User: What is the target, and where does the binder sit on it?

Model: It is a transcriptional regulatory protein from Hyphomicrobiales, possibly just one domain of it. The site is a largely helical surface that mixes nonpolar side chains with charged ones. All structures and binding effects described here come from computation, and none has been measured in a laboratory.

User: The target sequence is: MTEVLFVEVLRSWIASLSPGQGGWLGAISDPHIGPALKLIHENPELPWTLSDLGQRVGLGRSVFSARFTKLVGQSMHRYVIERRMAEAAFLLETSDEPIARIASKVGYETAAAFSKLFHRHHGVSPGRYRISRRSDSGERQGDFQGAAVAD

The starting design, a 71-residue minibinder, is: MTTLEEFRALNEHIKKAQSLAQATFTEPAFYLLLHEYDKANPGHIEPEIAREYRIFRKVAREKKEKFKAQQ

Predicted structure:
Amino acid sequence: MTEVLFVEVLRSWIASLSPGQGGWLGAISDPHIGPALKLIHENPELPWTLSDLGQRVGLGRSVFSARFTKLVGQSMHRYVIERRMAEAAFLLETSDEPIARIASKVGYETAAAFSKLFHRHHGVSPGRYRISRRSDSGERQGDFQGAAVAD
Amino acid sequence: MTTLEEFRALNEHIKKAQSLAQATFTEPAFYLLLHEYDKANPGHIEPEIAREYRIFRKVAREKKEKFKAQQ
């Protein structure tokens, strides 16, 4: 009941703040996609598949895939990659952990696989990303590159 | 209410989370709002919104680590 109340307070409050606000509220409130998003955010490093998430939330693979993309605005696989890259960027900015350890923490078997995806997503290698964020005294007006997740 | 006020409010909401489930319910809301913001503002993020994003990521991570350690 406390969890239901917490969720209802968030829903009511957001609706009152932005009347006519669009599909993202529909995604988190959807009885199937909302729980799927929660599962992804609990453990973004897990090798989620459409079949696994669909089963967990009571949808077939094809129906889950279509509904997720419609409500979230991107595929489940792209969503997971973006969450992993955002977490990796945070770890690069805030820790001295080796690249290989960060790769493992966000769900990649090798530093090479991780670094290739990170470079594709952020435009620079993880090592160069870390140096750039440290050279800017840690905080230059905002963490815009961390927000690259929106691509 | 402005978009910045929405981000700040989601930060206040995640700070109140008392379980892994509550934290991971709030997280998607923030990222989906950010996705909508980025669509409306390609290539730009206001410094105040970038600050809220940094705060949110730190708080959400701390909450999730705390609650996972309690399991």
């Amino acid at each position: 009941m406390t969890e239901v109340l917490f969720v209802e307070v968030l829903r009511s409050w957001i609706a009152s703040l932005s009347p006519g606000q669009g599909g993202w509220l529909g995604a988190i409130s959807d009885p199937h996609i909302g729980p799927a998003l929660k599962l992804i955010h609990e453990n973004p490093e897990l090798p989620w598949t459409l079949s696994d998430l669909g089963q967990r939330v009571g949808l077939g693979r094809s129906v889950f895939s279509a509904r997720f993309t419609k409500l979230v605005g991107q595929s489940m696989h792209r969503y997971v990659i973006e969450r992993r890259m955002a977490e990796a960027a945070f770890l690069l900015e805030t820790s001295d952990e080796p690249i290989a350890r960060i790769a493992s923490k966000v769900g990649y078997e090798t530093a090479a696989a991780f670094s290739k995806l990170f470079h594709r997503h952020h435009g620079v290698s993880p090592g160069r990303y870390r140096i750039s964020r440290r050279s800017d005294s840690g905080e230059r007006q905002g963490d815009f590159q961390g927000a690259a997740v929106a691509d | 209410m402005t978009t910045l006020e929405e981000f700040r409010a989601l930060n206040e909401h995640i700070k109140k989370a008392q379980s892994l489930a509550q934290a991971t319910f709030t997280e998607p809301a923030f990222y989906l709002l950010l996705h909508e913001y980025d669509k409306a503002n390609p290539g730009h993020i206001e410094p105040e919104i970038a600050r809220e994003y940094r705060i949110f990521r730190k708080v959400a991570r701390e909450k999730k680590e705390k609650f996972k350690a309690q399991q």

How do they fit together?

Model: The binder's helix 1 lies against target L10 and W13. Helix 2 runs across target W24, L37 and H41, and helix 3 reaches target E87 and F90. This design is the initial running best, against which a variant is judged.

User: What happens with the binder mutations A21E and F25Y in helix 2?

Model: Predicted affinity is essentially unchanged, so neither is kept. Y25 preserves the phenylalanine's packing on target V7 and L10 and adds a hydrogen bond to target R11. E21 rests against target K38 but brings its negative charge near target E3, and binder T24 loses its hydrogen bond to target E42. Gains and losses may cancel.

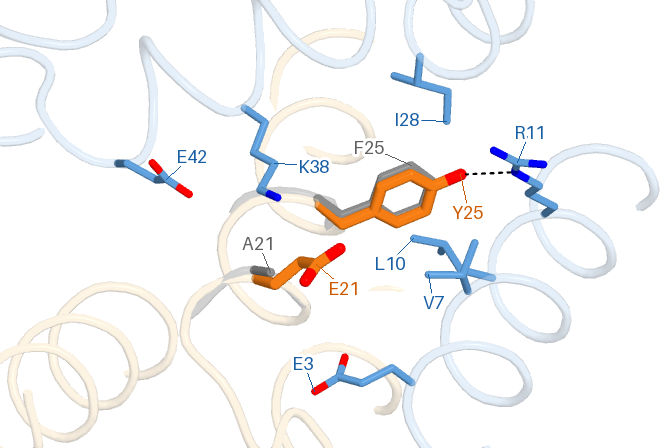
F25Y and A21E near target E3, V7, L10, R11 and K38, with old side chains in gray, new ones in orange and target residues in blue. Only one of the repeated predictions is pictured each time, with dashes for its possible hydrogen bonds; only those that persist from model to model count as bonds in the text.

User: What about A21R with A29F, in the same helix?

Model: Predicted affinity decreases sharply, and no reliable binding pose emerges. Binder A21 only grazes target E3, K38 and E42, while A29 sits against target W24. Both replacements are much larger, so crowding is plausible, but their effects cannot be separated.

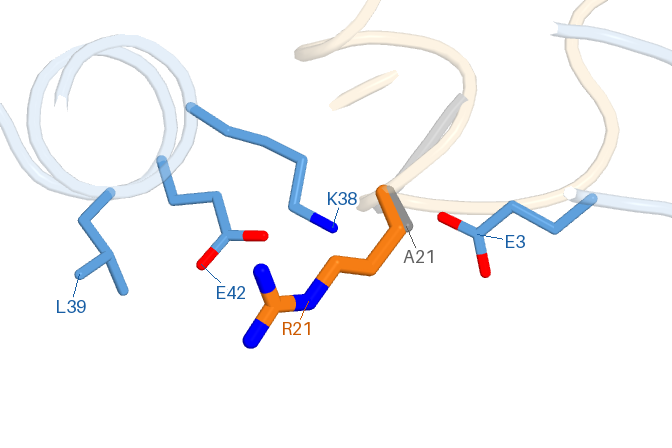
A21R laid onto the earlier design's pose, beside target E3, K38, L39 and E42.

User: And E27D and Y31W in helix 2, with A50S in helix 3?

Model: These decrease predicted affinity. The shorter D27 still touches target H41 but loses the glutamate's hydrogen bond to it. W31 keeps the tyrosine's contacts with target H41 and R83 and adds A86, while position 50 makes no lasting contact either way. Binder R61 also loses its salt bridge to target E87. The missing polar links may outweigh the extra packing.

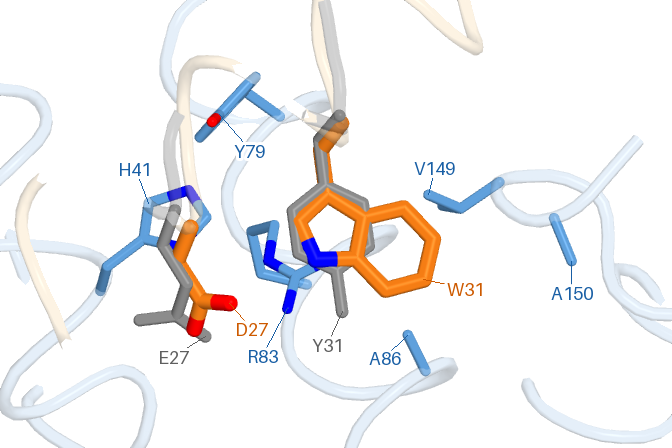
Y31W and E27D near target H41, Y79, R83 and A86.

User: How do A9N and H13G in helix 1 fare?

Model: Predicted affinity stays about level, and they are not kept. N9 trades the alanine's packing on target W13 for a hydrogen bond to the backbone of target L17. Glycine at 13 gives up the histidine's contact with target L10. The pose shifts and binder L10 moves from target W13 to L17 and W24, suggesting that this helix has more than one workable position.

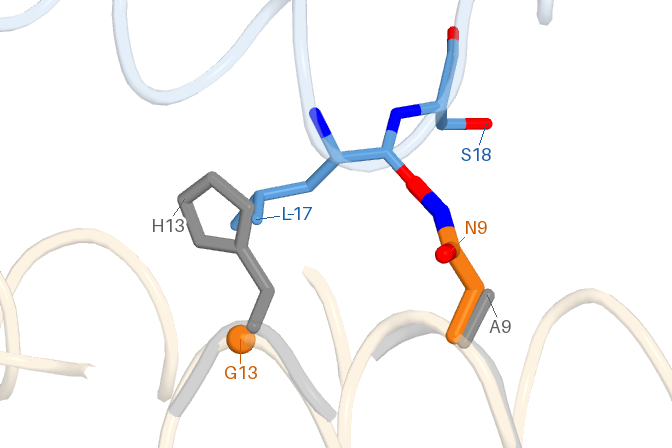
H13G and A9N near target L17 and S18, with the old binder laid onto the new pose.

User: What does E6Q in helix 1 do together with P28A in helix 2?

Model: Predicted affinity increases, making this variant the running best. Binder E6 hardly reaches the target, whereas neutral Q6 lies against target L17. P28 contacts target L37 and H41; A28 keeps only H41, and binder L32 picks up L37. Alanine also restores a backbone NH that proline lacks, which may steady the helix. Either mutation could be responsible.

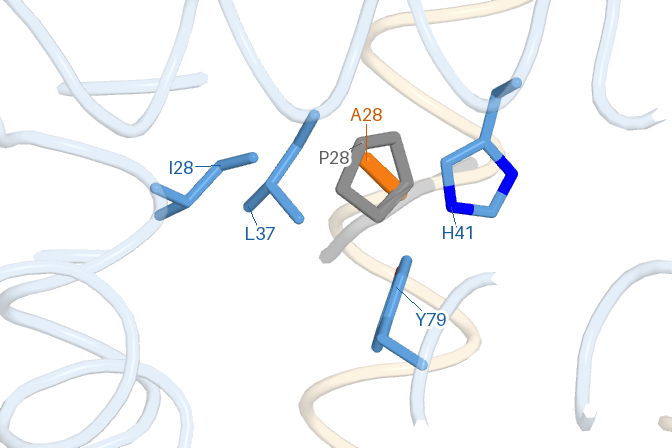
P28A near target I28, L37, H41 and Y79.

User: What about F25Y alone on that background?

Model: It increases predicted affinity again and joins the running best. F25 touches target V7, L10, R11 and I28. With a shift in pose, Y25 keeps V7 and I28 and reaches target E3, F6, G34 and K38. Tyrosine's ring and polar tip plausibly suit this mixed surface. The earlier variant carrying it also had A21E and lacked E6Q and P28A, so context seems to matter.

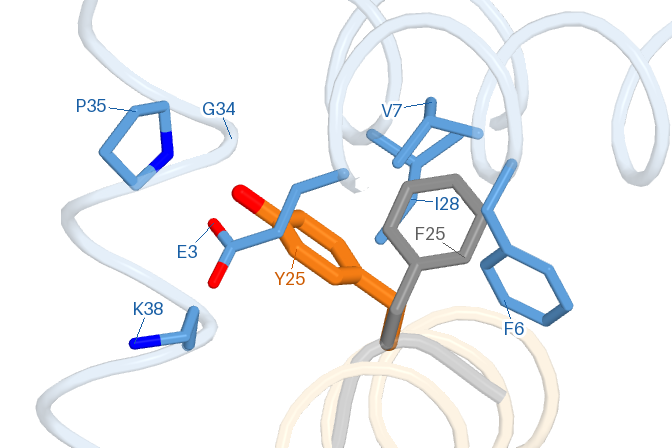
F25Y among target E3, F6, V7, I28, G34, P35 and K38.

User: Does L33I in helix 2 change anything?

Model: There is little change in predicted affinity, so L33 stays. Leucine and isoleucine both lie against target W24, and either nonpolar shape appears to serve.

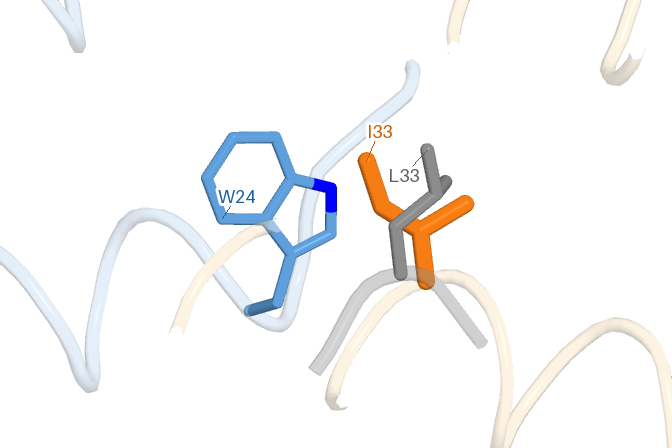
L33I beside target W24.

User: What about A29G, Y31F and H35L, all in helix 2?

Model: Predicted affinity increases, and all three enter the running best. F31 keeps the tyrosine's contacts with target H41, R83 and A86 and adds Y79 and E82. Position 35 leaves target Q74 and, as leucine, also meets Y79 and E82. G29, like the alanine, only skims target W24 and I28. The pose shifts, and the less polar pair may fit better around target Y79, though no mutation is isolated.

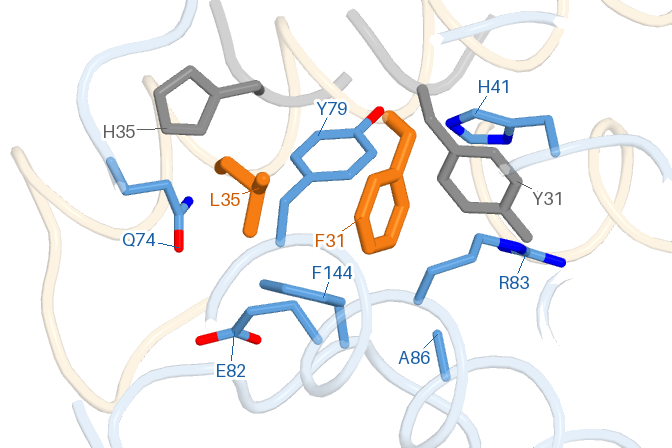
Y31F and H35L near target H41, Q74, Y79, E82, R83 and A86.

User: And Q22M, E27M and G29V along that helix?

Model: A large decrease in predicted affinity follows, with no dependable pose. In the running best, binder Q22 lies against target W13 and makes a backbone hydrogen bond with it. E27 hydrogen-bonds to target H41 and forms a salt bridge with R83, neither of which methionine can reproduce. Valine adds branched bulk near target W24 and I28. Any of these could contribute.

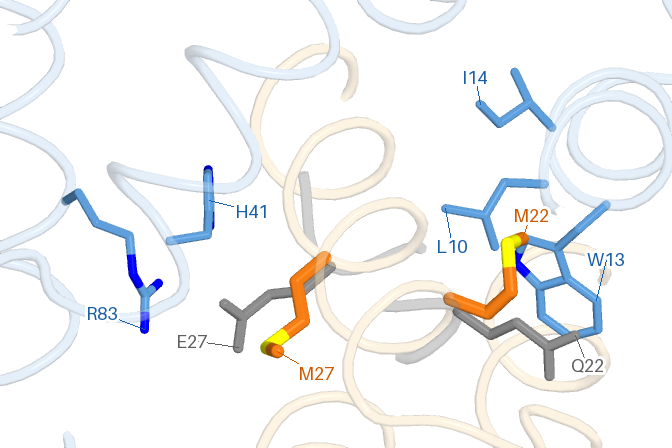
Q22M and E27M laid onto the earlier design's pose, near target L10, W13, I14, H41 and R83.

User: How about F31Q with K39I?

Model: Predicted affinity decreases steeply, and the binder cannot be placed with confidence. Glutamine removes the ring that sits among target H41, Y79, E82, R83 and A86. Binder K39 merely brushes target G73, so the lost ring is the likelier cause, although that is an inference.

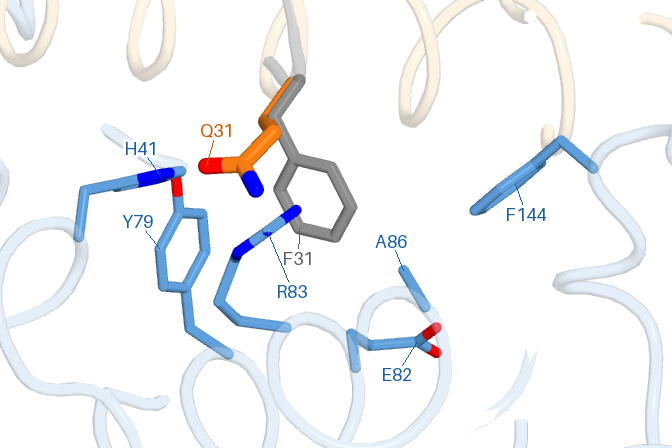
F31Q laid onto the earlier design's pose, among target H41, Y79, E82, R83 and A86.

User: What comes of E27D, L34M and A50R?

Model: The combination decreases predicted affinity. D27 retains the salt bridge to target R83 but, as before, lacks the hydrogen bond to H41, which suggests that glutamate's extra length is useful. Position 34 has no consistent contact with either side chain. R50 replaces a noncontacting alanine and puts positive charge near target R133, a possible further cost.

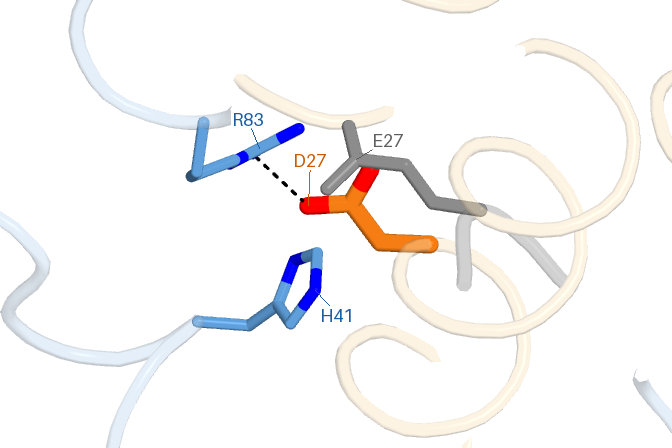
E27D beside target H41 and R83.

User: What about L20Y and L32W in helix 2, plus K58R in helix 3?

Model: Predicted affinity decreases greatly, leaving no trustworthy pose. Binder L32 nestles among target W24, I28 and Y79, where tryptophan may be too large. L20 and K58 have only glancing contacts with target E42 and F90, respectively, but their replacements cannot be ruled out as causes.

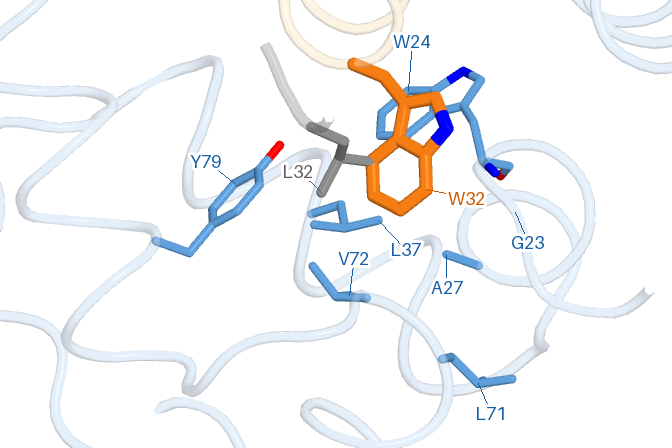
L32W near target W24, A27, L37, V72 and Y79.

User: And T26P with L34M?

Model: Here predicted affinity decreases. Binder T26 hydrogen-bonds to target W13 and touches L17, whereas P26 contacts target F6 instead. M34 gains a contact with target F144, but binder H13 loses its hold on target S16. Proline may disturb the backbone in this part of helix 2.

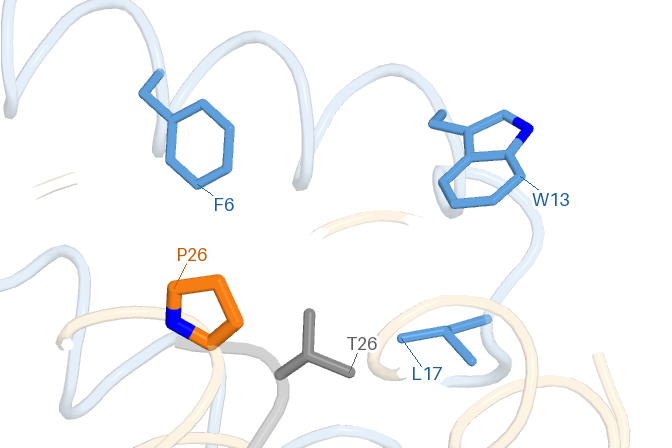
T26P near target F6, W13 and L17.

User: What happens with L10Y in helix 1 and P42A in the loop after helix 2?

Model: The result is a large decrease in predicted affinity. Binder L10 lies against target L17 and W24. Y10 instead touches target L25 and I28 and hydrogen-bonds to the L25 backbone, with the binder in a different pose. Position 42 stays clear of the target. Tyrosine may not fit the leucine's space, though an altered loop could also matter.

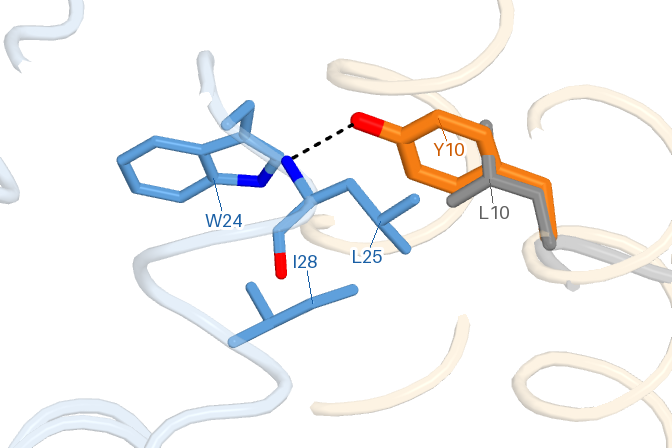
L10Y near target W24, L25 and I28, with the old binder laid onto the new pose.

User: What about T26V with L34F?

Model: Predicted affinity holds roughly steady, and the running best stands. V26 replaces threonine's hydrogen bond to target W13 with packing on it, while F34, like the leucine, finds no lasting partner. That hydrogen bond therefore looks dispensable, and its loss alone is unlikely to explain the proline variant.

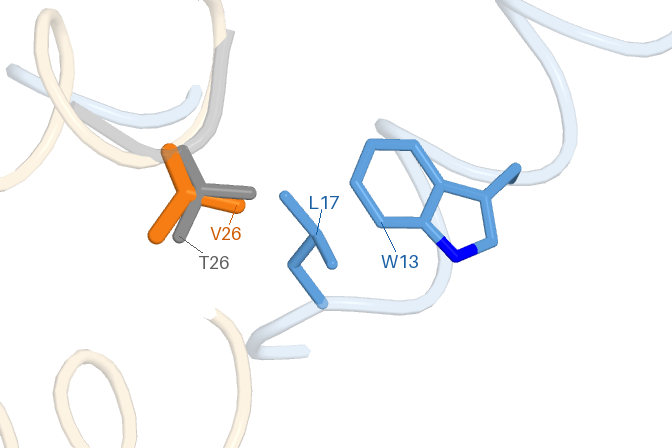
T26V beside target W13 and L17.

User: And K39R, in helix 2?

Model: It leaves predicted affinity about the same and is not kept. Where lysine skims target G73, arginine hydrogen-bonds to target Q74 and the backbone of V72. The contacts do not explain why these added bonds bring no gain.

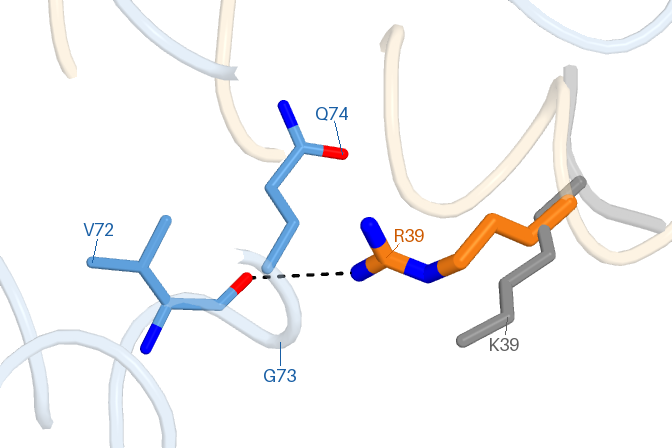
K39R near target V72, G73 and Q74.

User: Which design is best overall?

Model: The one carrying E6Q, F25Y, P28A, A29G, Y31F and H35L. Its predicted affinity is far higher than the starting design's, and its interface is modelled with confidence.

Its sequence is: MTTLEQFRALNEHIKKAQSLAQATYTEAGFFLLLLEYDKANPGHIEPEIAREYRIFRKVAREKKEKFKAQQ

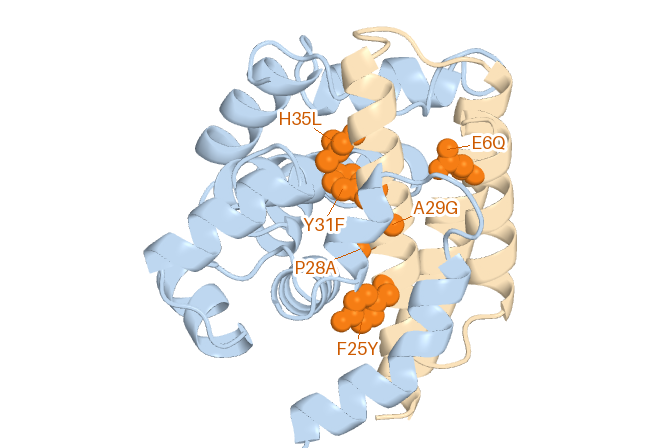
The whole final complex, with the target in pale blue, the binder in pale orange and side chains that differ from the start as orange spheres.

User: What does this target want from a binder?

Model: The predictions favor a closely fitted, largely nonpolar face on helix 2. Binder Y25, the only gain traced to a single mutation, spans target L10, I14, I28, G34 and K38. Phenylalanine at binder 31 and leucine at 35 cover target Y79 and E82. Medium-sized aliphatic side chains at binder 10, 32 and 33 surround target W24, while positions 28 and 29 are small in the best design.

Polar contacts complete the modelled interface. Binder E27 reaches both target H41 and R83, and helix 3 pairs R57 and R61 with target E93 and E87.

The predictions lean against bulk at binder 10, 29 and 32, glutamine at 31, proline at 26, and a shorter or uncharged side chain at 27. Each warning comes from variants with several mutations, so it remains tentative. Extra hydrogen bonds at the rim, as at binder 39, need not raise predicted affinity.